# Editing a minibinder against a DUF7344 domain-containing protein

The target is a DUF7344 domain-containing protein from Halobacteria.

Target sequence: MDDESEQPDAGNDLQRSADDYTRDARPPPVEILEMEFVYEALAHPRRRYLCYSLLSSSHWTLTELATKLVAWERDIPEEDVDEVNRNEMYVSLYHAHVPKLVELDIVEYENGGEKVVVADTNAPQVLAALEGAGASIDASQETHAQNDYEQE

Starting binder: SRAEAILEEIIREFAEENGDPEVVREYRRLMELLFNFYVAPNADKLSEADIRFNTRLISYHVRLYIARERQ

Computed backbone of the complex, before any changes:
């Protein structure tokens, strides 16, 4: 009993929260629940930039996304992206990154997997968080820091 | 660690813009909890820029939570 009053952590009023939530475990606040799938979606740089592209358009072909991501990773114009690098990125998106975003209900495949479209269920929360977290970072400094890391 | 240095930098920014010590303590506690859960386990596989973005993503949600608690 005395241990419960020692450190009044913000989340440790479990007994009061139990009246608002289910019995034994207080569910995290809504903002924290939203963070779980948002973090899973955006923690990988390729998924982050894919989602950033969704701010410009609600739908893309996988070929368009592959071109954009290669250009971003290599800091080159999209017209300079060669077919080998584009195809390697396409495979990465198709087999790893888009399936993750589909699992999280952020995007959907359309036209037999050729096209990716925004899913209205979870995409709004992810895009809002992407803008919020990005607005706290100088965009030019963020891009520069990523390029320094990639330069090796 | 470089990951913990990034966390401290971001907490310091919040503390400098917010004068209420109780709010800053709650922010720090939640940031440390969530950072240790989400970022720290994979920090050695992430670039500094990725660690910073992921930590700011956590901060975005903690700030929303704190703002709603204070309404």
């Amino acid at each position: 009993m005395d241990d419960e009053s020692e450190q009044p952590d913000a989340g440790n009023d479990l007994q009061r929260s139990a009246d608002d939530y289910t019995r034994d475990a207080r569910p995290p606040p809504v903002e924290i629940l939203e963070m779980e799938f948002v973090y899973e979606a955006l923690a990988h740089p390729r998924r982050r930039y894919l989602c950033y592209s969704l701010l410009s358009s609600s739908h893309w072909t996988l070929t368009e996304l592959a071109t954009k991501l290669v250009a971003w990773e290599r800091d080159i114009p999209e017209e300079d992206v060669d077919e080998v690098n584009r195809n390697e990125m396409y495979v990465s998106l198709y087999h790893a990154h888009v399936p993750k975003l589909v699992e999280l209900d952020i995007v959907e495949y359309e036209n037999g997997g050729e096209k990716v479209v925004v899913a209205d269920t979870n995409a709004p929360q992810v895009l809002a968080a992407l803008e919020g977290a990005g607005a706290s970072i100088d965009a030019s400094q963020e891009t520069h820091a990523q390029n320094d890391y990639e330069q090796e | 660690s470089r990951a913990e240095a990034i966390l401290e930098e971001i907490i310091r920014e919040f503390a400098e813009e917010n004068g209420d010590p109780e709010v800053v303590r709650e922010y720090r506690r939640l940031m440390e909890l969530l950072f240790n859960f989400y970022v720290a386990p994979n920090a050695d596989k992430l670039s500094e820029a990725d660690i910073r973005f992921n930590t700011r993503l956590i901060s975005y949600h903690v700030r929303l939570y704190i703002a709603r608690e204070r309404q």

All structures and binding effects here are computed predictions that only experiments could confirm.

## Step 1: Position 65

Relative to the starting design, editing the binder's tyrosine 65 to histidine makes the predicted interaction neither stronger nor weaker. On helix 3, Tyr65 rests against the target's Pro29 and Glu31. The smaller histidine keeps only Glu31 as the pose shifts, suggesting that the Pro29 contact is dispensable. The starting design remains the running best.

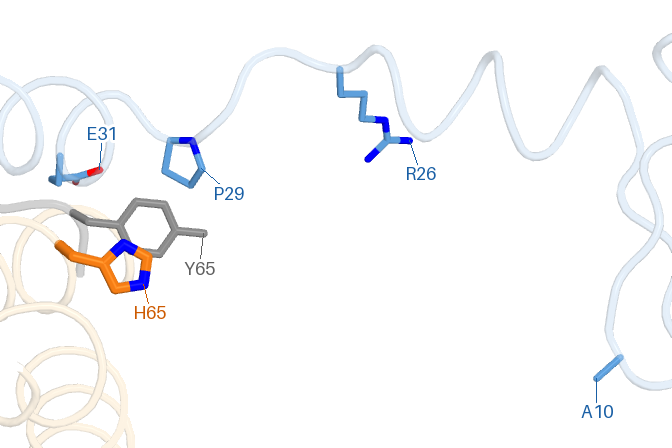
Tyrosine 65 (gray) to histidine (orange), with the target's Arg26, Pro29 and Glu31 in blue. Each close-up shows one of several predicted models, with close polar atoms joined by dashes; the text goes by what most predictions agree on, which may be fewer bonds.

## Step 2: Positions 53 and 54

With phenylalanine 53 to isoleucine and asparagine 54 to serine, the binder is predicted to bind far more loosely. Phe53, on helix 3, sits among the target's Leu42, Arg48, Leu130, Ala133 and Ile137, while Asn54 touches target Tyr39 and Ala43 and hydrogen-bonds to Arg48. The variant cannot be placed reliably. Smaller side chains may underfill this patch, but the step does not separate the edits, and both are dropped.

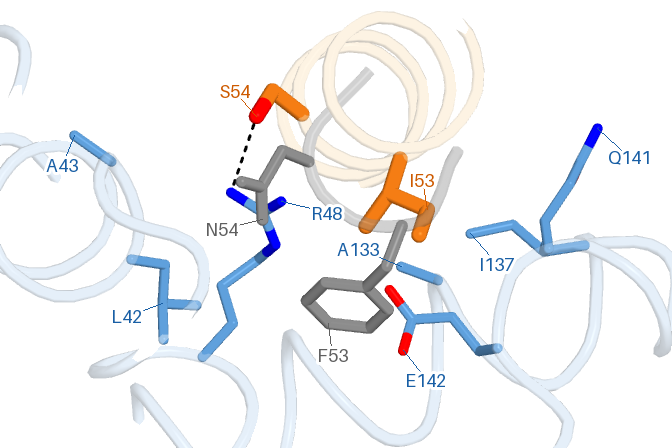
Phenylalanine 53 to isoleucine and asparagine 54 to serine, with target Leu42, Ala43, Arg48 and Ile137.

## Step 3: Position 60

In the model, tyrosine 60 to isoleucine seems highly unfavorable to binding. The helix 3 tyrosine lies over the target's Ala129 and Gly132, and without it no dependable binding arrangement emerges. Such small residues probably offer a shallow surface that a branched isoleucine covers poorly. Tyr60 stays.

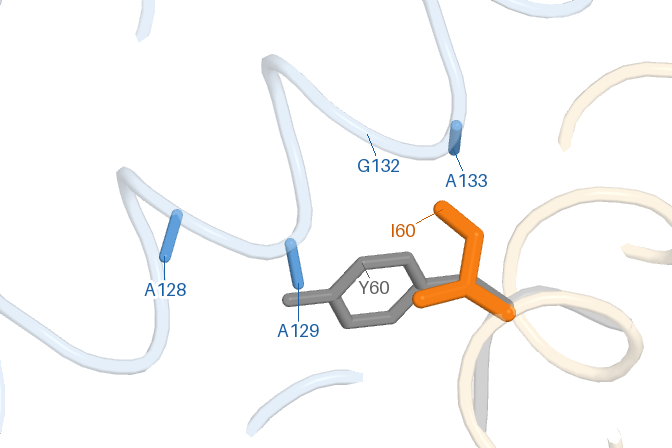
Tyrosine 60 to isoleucine, overlaid on the earlier pose, with target Ala129 and Gly132.

## Step 4: Positions 33 and 61

Under leucine 33 to glutamine and histidine 61 to leucine, the interface is predicted to become stronger. On the binder's helix 2, Leu33 has no steady partner, whereas glutamine hydrogen-bonds to the backbone of target Arg26 and touches Pro28 in the same loop. On helix 3, Leu61 meets the target's Met35 and Val38 as histidine does, and may suit these nonpolar neighbors better.

The pose also shifts. Binder Tyr38 gains a hydrogen bond to target Glu36, and binder Asn54 gains one to the backbone of target Ala43. The target's Met35 loses contact with binder Tyr38 and Ile58, and its Ala129 with binder Leu57. Neither edit can take sole credit, and both enter the running best.

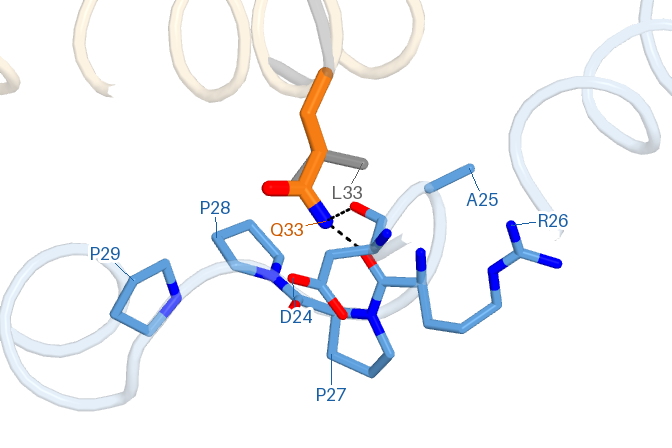
Leucine 33 to glutamine, with the old binder overlaid on the new pose beside target Arg26 and Pro28.

## Step 5: Positions 33 and 38

Given glutamine 33 to tyrosine and tyrosine 38 to methionine, the variant is expected to fall short of the running best. Tyr33 keeps the contact with target Pro28 but loses the backbone hydrogen bond to Arg26. Met38, also on helix 2, still meets target Glu36 and Tyr39 but lacks the hydrogen bond to Glu36.

Either loss could matter. A new bond from binder Arg29 to the target's Arg26 backbone, and a contact between binder Leu57 and target Val38, apparently do not compensate. Neither edit is kept.

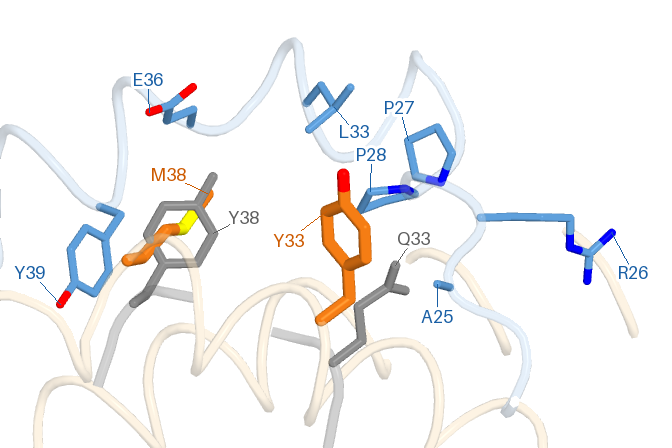
Glutamine 33 to tyrosine and tyrosine 38 to methionine, with target Arg26, Pro28, Glu36 and Tyr39.

## Step 6: Position 37

Changing phenylalanine 37 to arginine helps predicted binding. Phe37, on helix 2, makes no lasting contact with the target, while arginine reaches the target's Pro28. Its long, flexible chain may lie along the proline ring with the charged tip left in water. No salt bridge appears. Arg37 joins the running best.

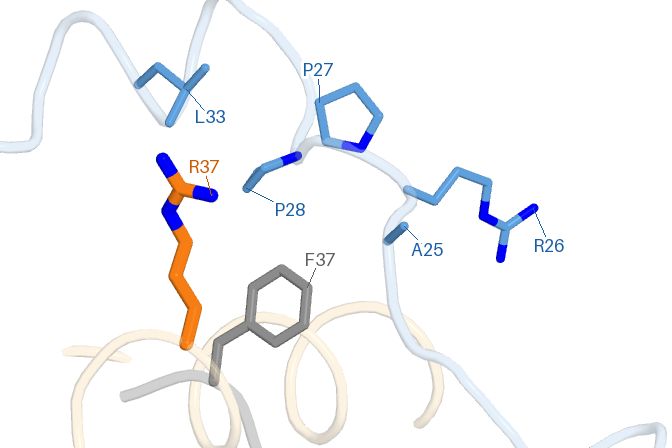
Phenylalanine 37 to arginine, with target Arg26, Pro27 and Pro28.

## Step 7: Positions 54 and 56

Relative to the running best, asparagine 54 to leucine with arginine 56 to asparagine leaves the computed interaction about as strong. Leu54 gives up hydrogen bonds to the target's Tyr39 and Arg48 but still touches Tyr39 and Ala43. Nearby on helix 3, position 56 trades target Ser136 and Ile137 for Ala133.

Binder Leu57 regains target Ala129, while binder Leu61 and Leu64 lose target Val38 and Met35, respectively. Nonpolar packing may offset the missing bonds. The running best is unchanged.

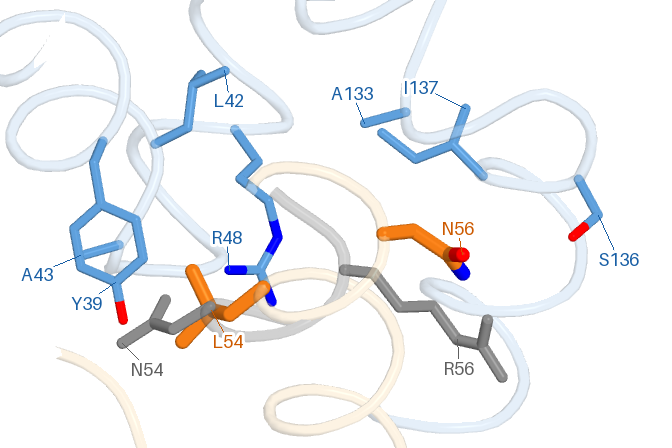
Asparagine 54 to leucine and arginine 56 to asparagine, with target Tyr39, Arg48, Ala133 and Ser136.

## Step 8: Position 60

Once tyrosine 60 is changed to phenylalanine, the modelled binder holds the target far more loosely. Both rings cover the target's Ala129 and Gly132, so the contacts do not explain the loss. The hydroxyl, their only difference, seems to matter even without an evident bonding partner. Tyrosine is retained.

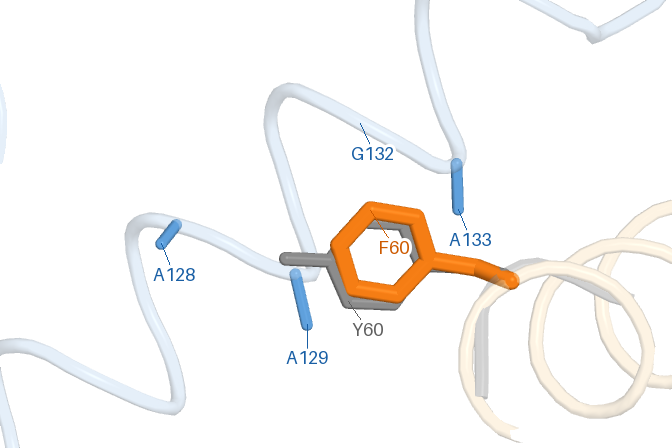
Tyrosine 60 to phenylalanine, with target Ala129 and Gly132.

## Step 9: Position 53

Placed in the running best, phenylalanine 53 to leucine appears very unfavorable to predicted binding. Leucine keeps the target's Arg48 and Ile137 but exchanges Ala133 for Glu142. Binder Tyr38 also loses its backbone hydrogen bond to target Tyr39, although binder Arg29 moves clear of the like-charged target Arg26. Being nonpolar is apparently not enough here, and the broad ring may be needed. Phe53 stays.

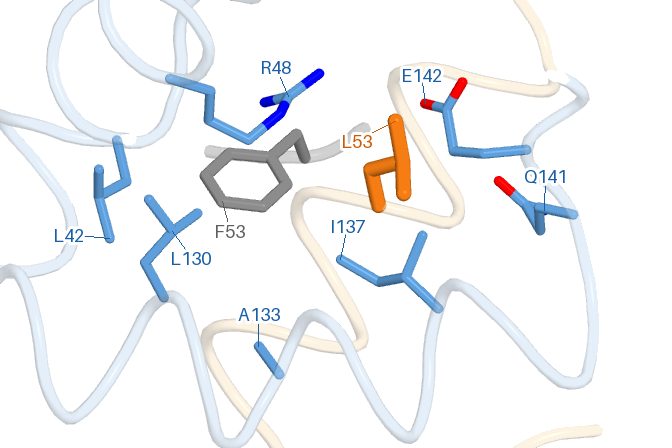
Phenylalanine 53 to leucine, with target Arg48, Ala133, Ile137 and Glu142.

## Step 10: Position 60

Under tyrosine 60 to tryptophan, the interface is expected to become much weaker. Tryptophan keeps the target's Ala129 and Gly132 and adds Met35 and Ala128, so lost contacts cannot account for the result. The bulkier ring may fit awkwardly, and it also lacks tyrosine's hydroxyl. The edit is dropped.

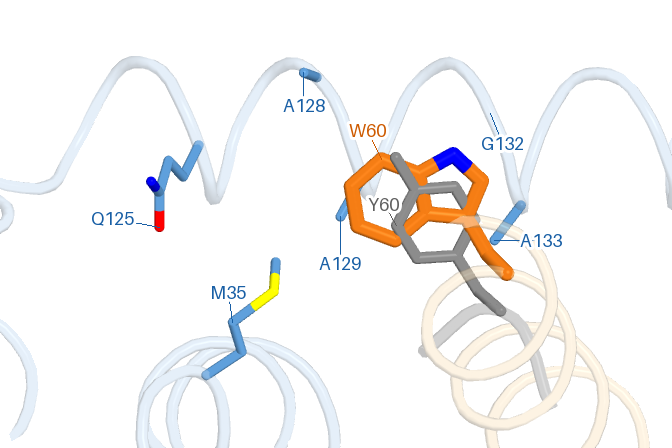
Tyrosine 60 to tryptophan, with target Met35, Ala128, Ala129 and Gly132.

## Step 11: Positions 53 and 65

Given phenylalanine 53 to glutamine and tyrosine 65 to serine, predicted binding falls far short of the running best. Gln53 only grazes the target's Arg48, Ser136, Ile137 and Ser140. Ser65 retains target Ile32 but loses Pro29 and Glu31. The pose shifts, and binder Arg68 meets target Glu31. Step 9 makes the missing Phe53 ring a likely cause, though serine may contribute. Neither edit is carried forward.

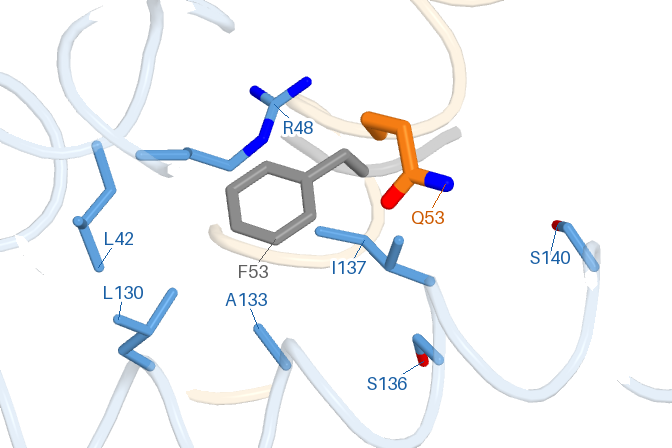
Phenylalanine 53 to glutamine, with target Arg48, Ser136, Ile137 and Ser140.

## Step 12: Position 68

The arginine 68 to lysine change is computed to be roughly neutral for binding. Near the end of helix 3, Arg68 forms a salt bridge with target Glu31 in the starting design, but merely brushes target Met35 in the running best. Lysine has no steady partner, and binder Leu64 loses target Met35. These peripheral contacts seem to matter little. The running best keeps arginine.

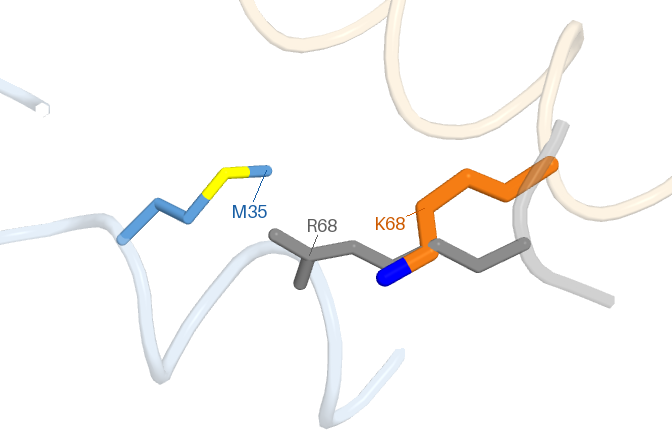
Arginine 68 to lysine, with target Met35.

## Step 13: Position 54

Relative to the running best, asparagine 54 to serine makes the predicted interaction far weaker. Serine still touches the target's Tyr39 but loses Ala43 and the hydrogen bonds to Tyr39 and Arg48. Leucine also lacks those bonds yet is tolerated within the step 7 pair, so serine may be too short to fill the space. Asn54 remains.

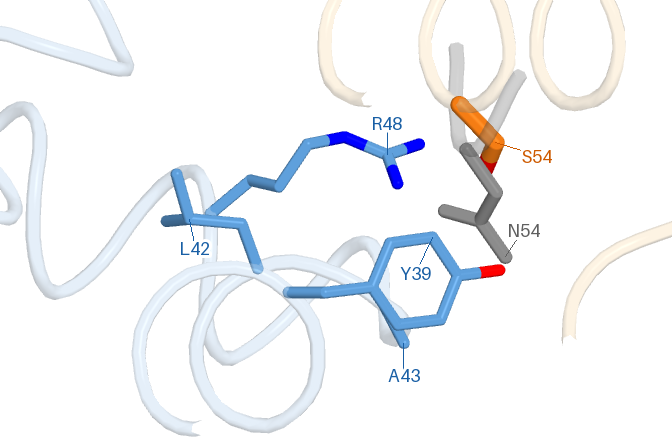
Asparagine 54 to serine, with target Tyr39, Ala43 and Arg48.

## Step 14: Positions 54 and 60

With asparagine 54 to leucine and tyrosine 60 to phenylalanine, the binder is expected to bind more loosely. Leu54 again meets target Tyr39 and Ala43 without hydrogen bonds, and Phe60 adds target Ala128 to Ala129 and Gly132. Binder Leu61 loses target Val38, and binder Leu64 loses target Met35. The penalty is milder than for Phe60 alone, hinting that Leu54 partly cushions it, but neither edit is kept.

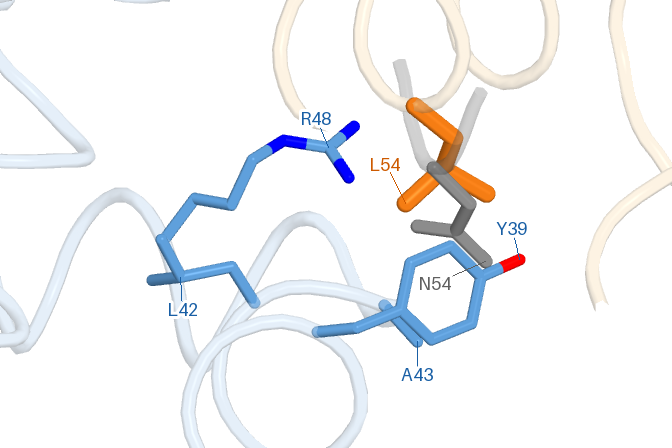
Asparagine 54 to leucine, with target Tyr39, Ala43 and Arg48.

## Step 15: Position 57

Leucine 57 to phenylalanine seems strongly unfavorable to modelled binding. In the middle of helix 3, Leu57 nestles among the target's Tyr39, Leu42 and Ala133. The variant has no trustworthy pose, so crowding by the larger ring is only an inference. Leucine stays.

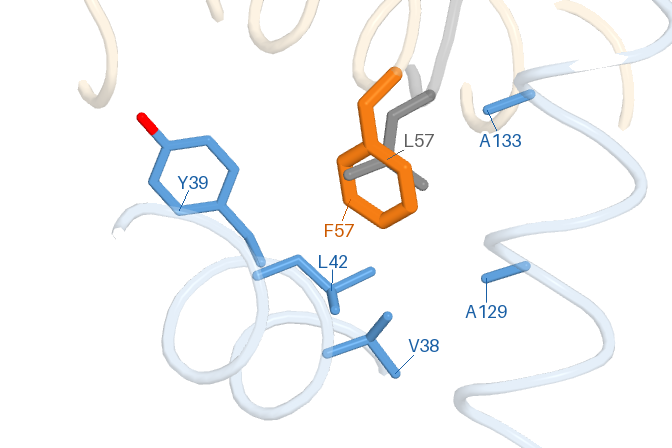
Leucine 57 to phenylalanine, with target Tyr39, Leu42 and Ala133.

## Step 16: Position 33

Under glutamine 33 to valine, the computed interface becomes weaker. Valine preserves the contact with target Pro28, but its side chain cannot hydrogen-bond to the target's Arg26 backbone. This single edit supports a role for that bond, which is also lost in step 5. Gln33 is retained.

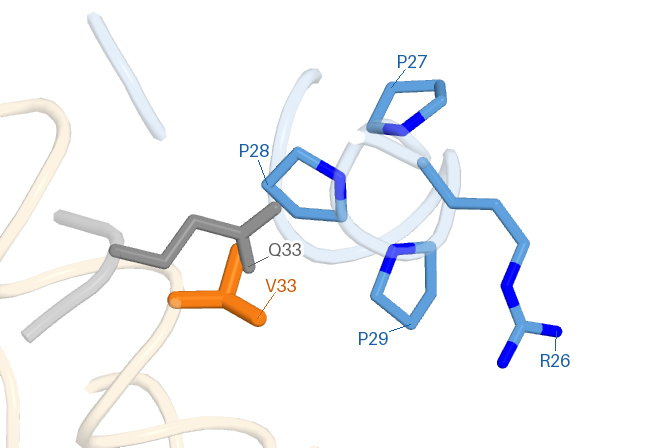
Glutamine 33 to valine, with target Arg26 and Pro28.

## Step 17: Position 60

Given tyrosine 60 to serine, the variant is expected to bind far less well than the running best. Serine hydrogen-bonds to the backbone of target Ala133 but no longer covers Ala129 and Gly132, and binder Arg37 loses target Pro28. A hydroxyl without the ring appears insufficient. The edit is dropped.

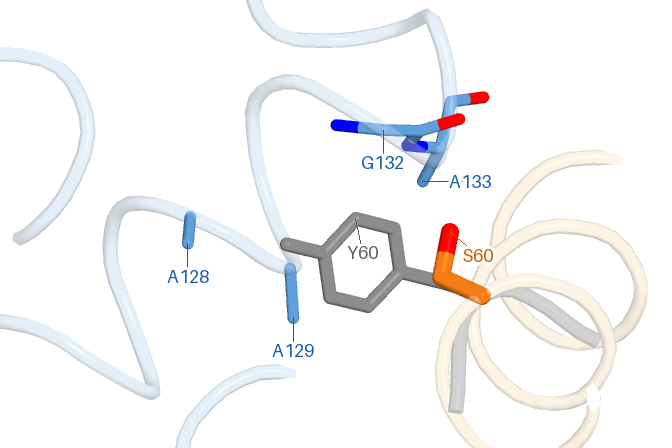
Tyrosine 60 to serine, with target Ala129, Gly132 and Ala133.

## What this target wants from a binder

The best design overall comes from step 6 and carries Gln33, Arg37 and Leu61. Its predicted binding is far better than that of the starting design.

Final binder: SRAEAILEEIIREFAEENGDPEVVREYRRLMEQLFNRYVAPNADKLSEADIRFNTRLISYLVRLYIARERQ

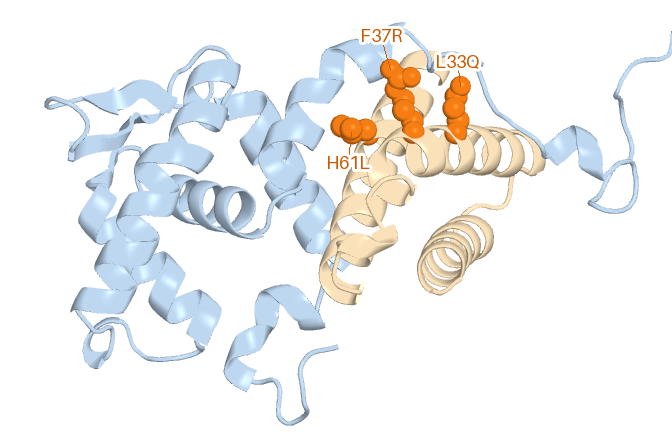
The final complex, with the target pale blue, the binder pale orange and the changed side chains as orange spheres.

The predictions favor a closely fitted core on the binder's helix 3. Position 53 prefers phenylalanine against target Arg48, Ala133 and Ile137, position 57 leucine against target Tyr39, Leu42 and Ala133, and position 60 tyrosine over target Ala129 and Gly132. Position 54 appears to need enough reach for target Tyr39 and Ala43, as asparagine or perhaps leucine provides. Leu61 looks suited to target Met35 and Val38, though it is never tested alone.

On helix 2, the predictions favor engaging the target's Arg26–Pro28 loop, with glutamine at 33 for the backbone hydrogen bond and arginine at 37 against the proline. They tolerate histidine at 65 in the starting design, and lysine at 68. They disfavor shrinking Phe53 or Asn54, putting phenylalanine at 57, giving up Gln33's hydrogen bond, and replacing Tyr60, even with another aromatic residue.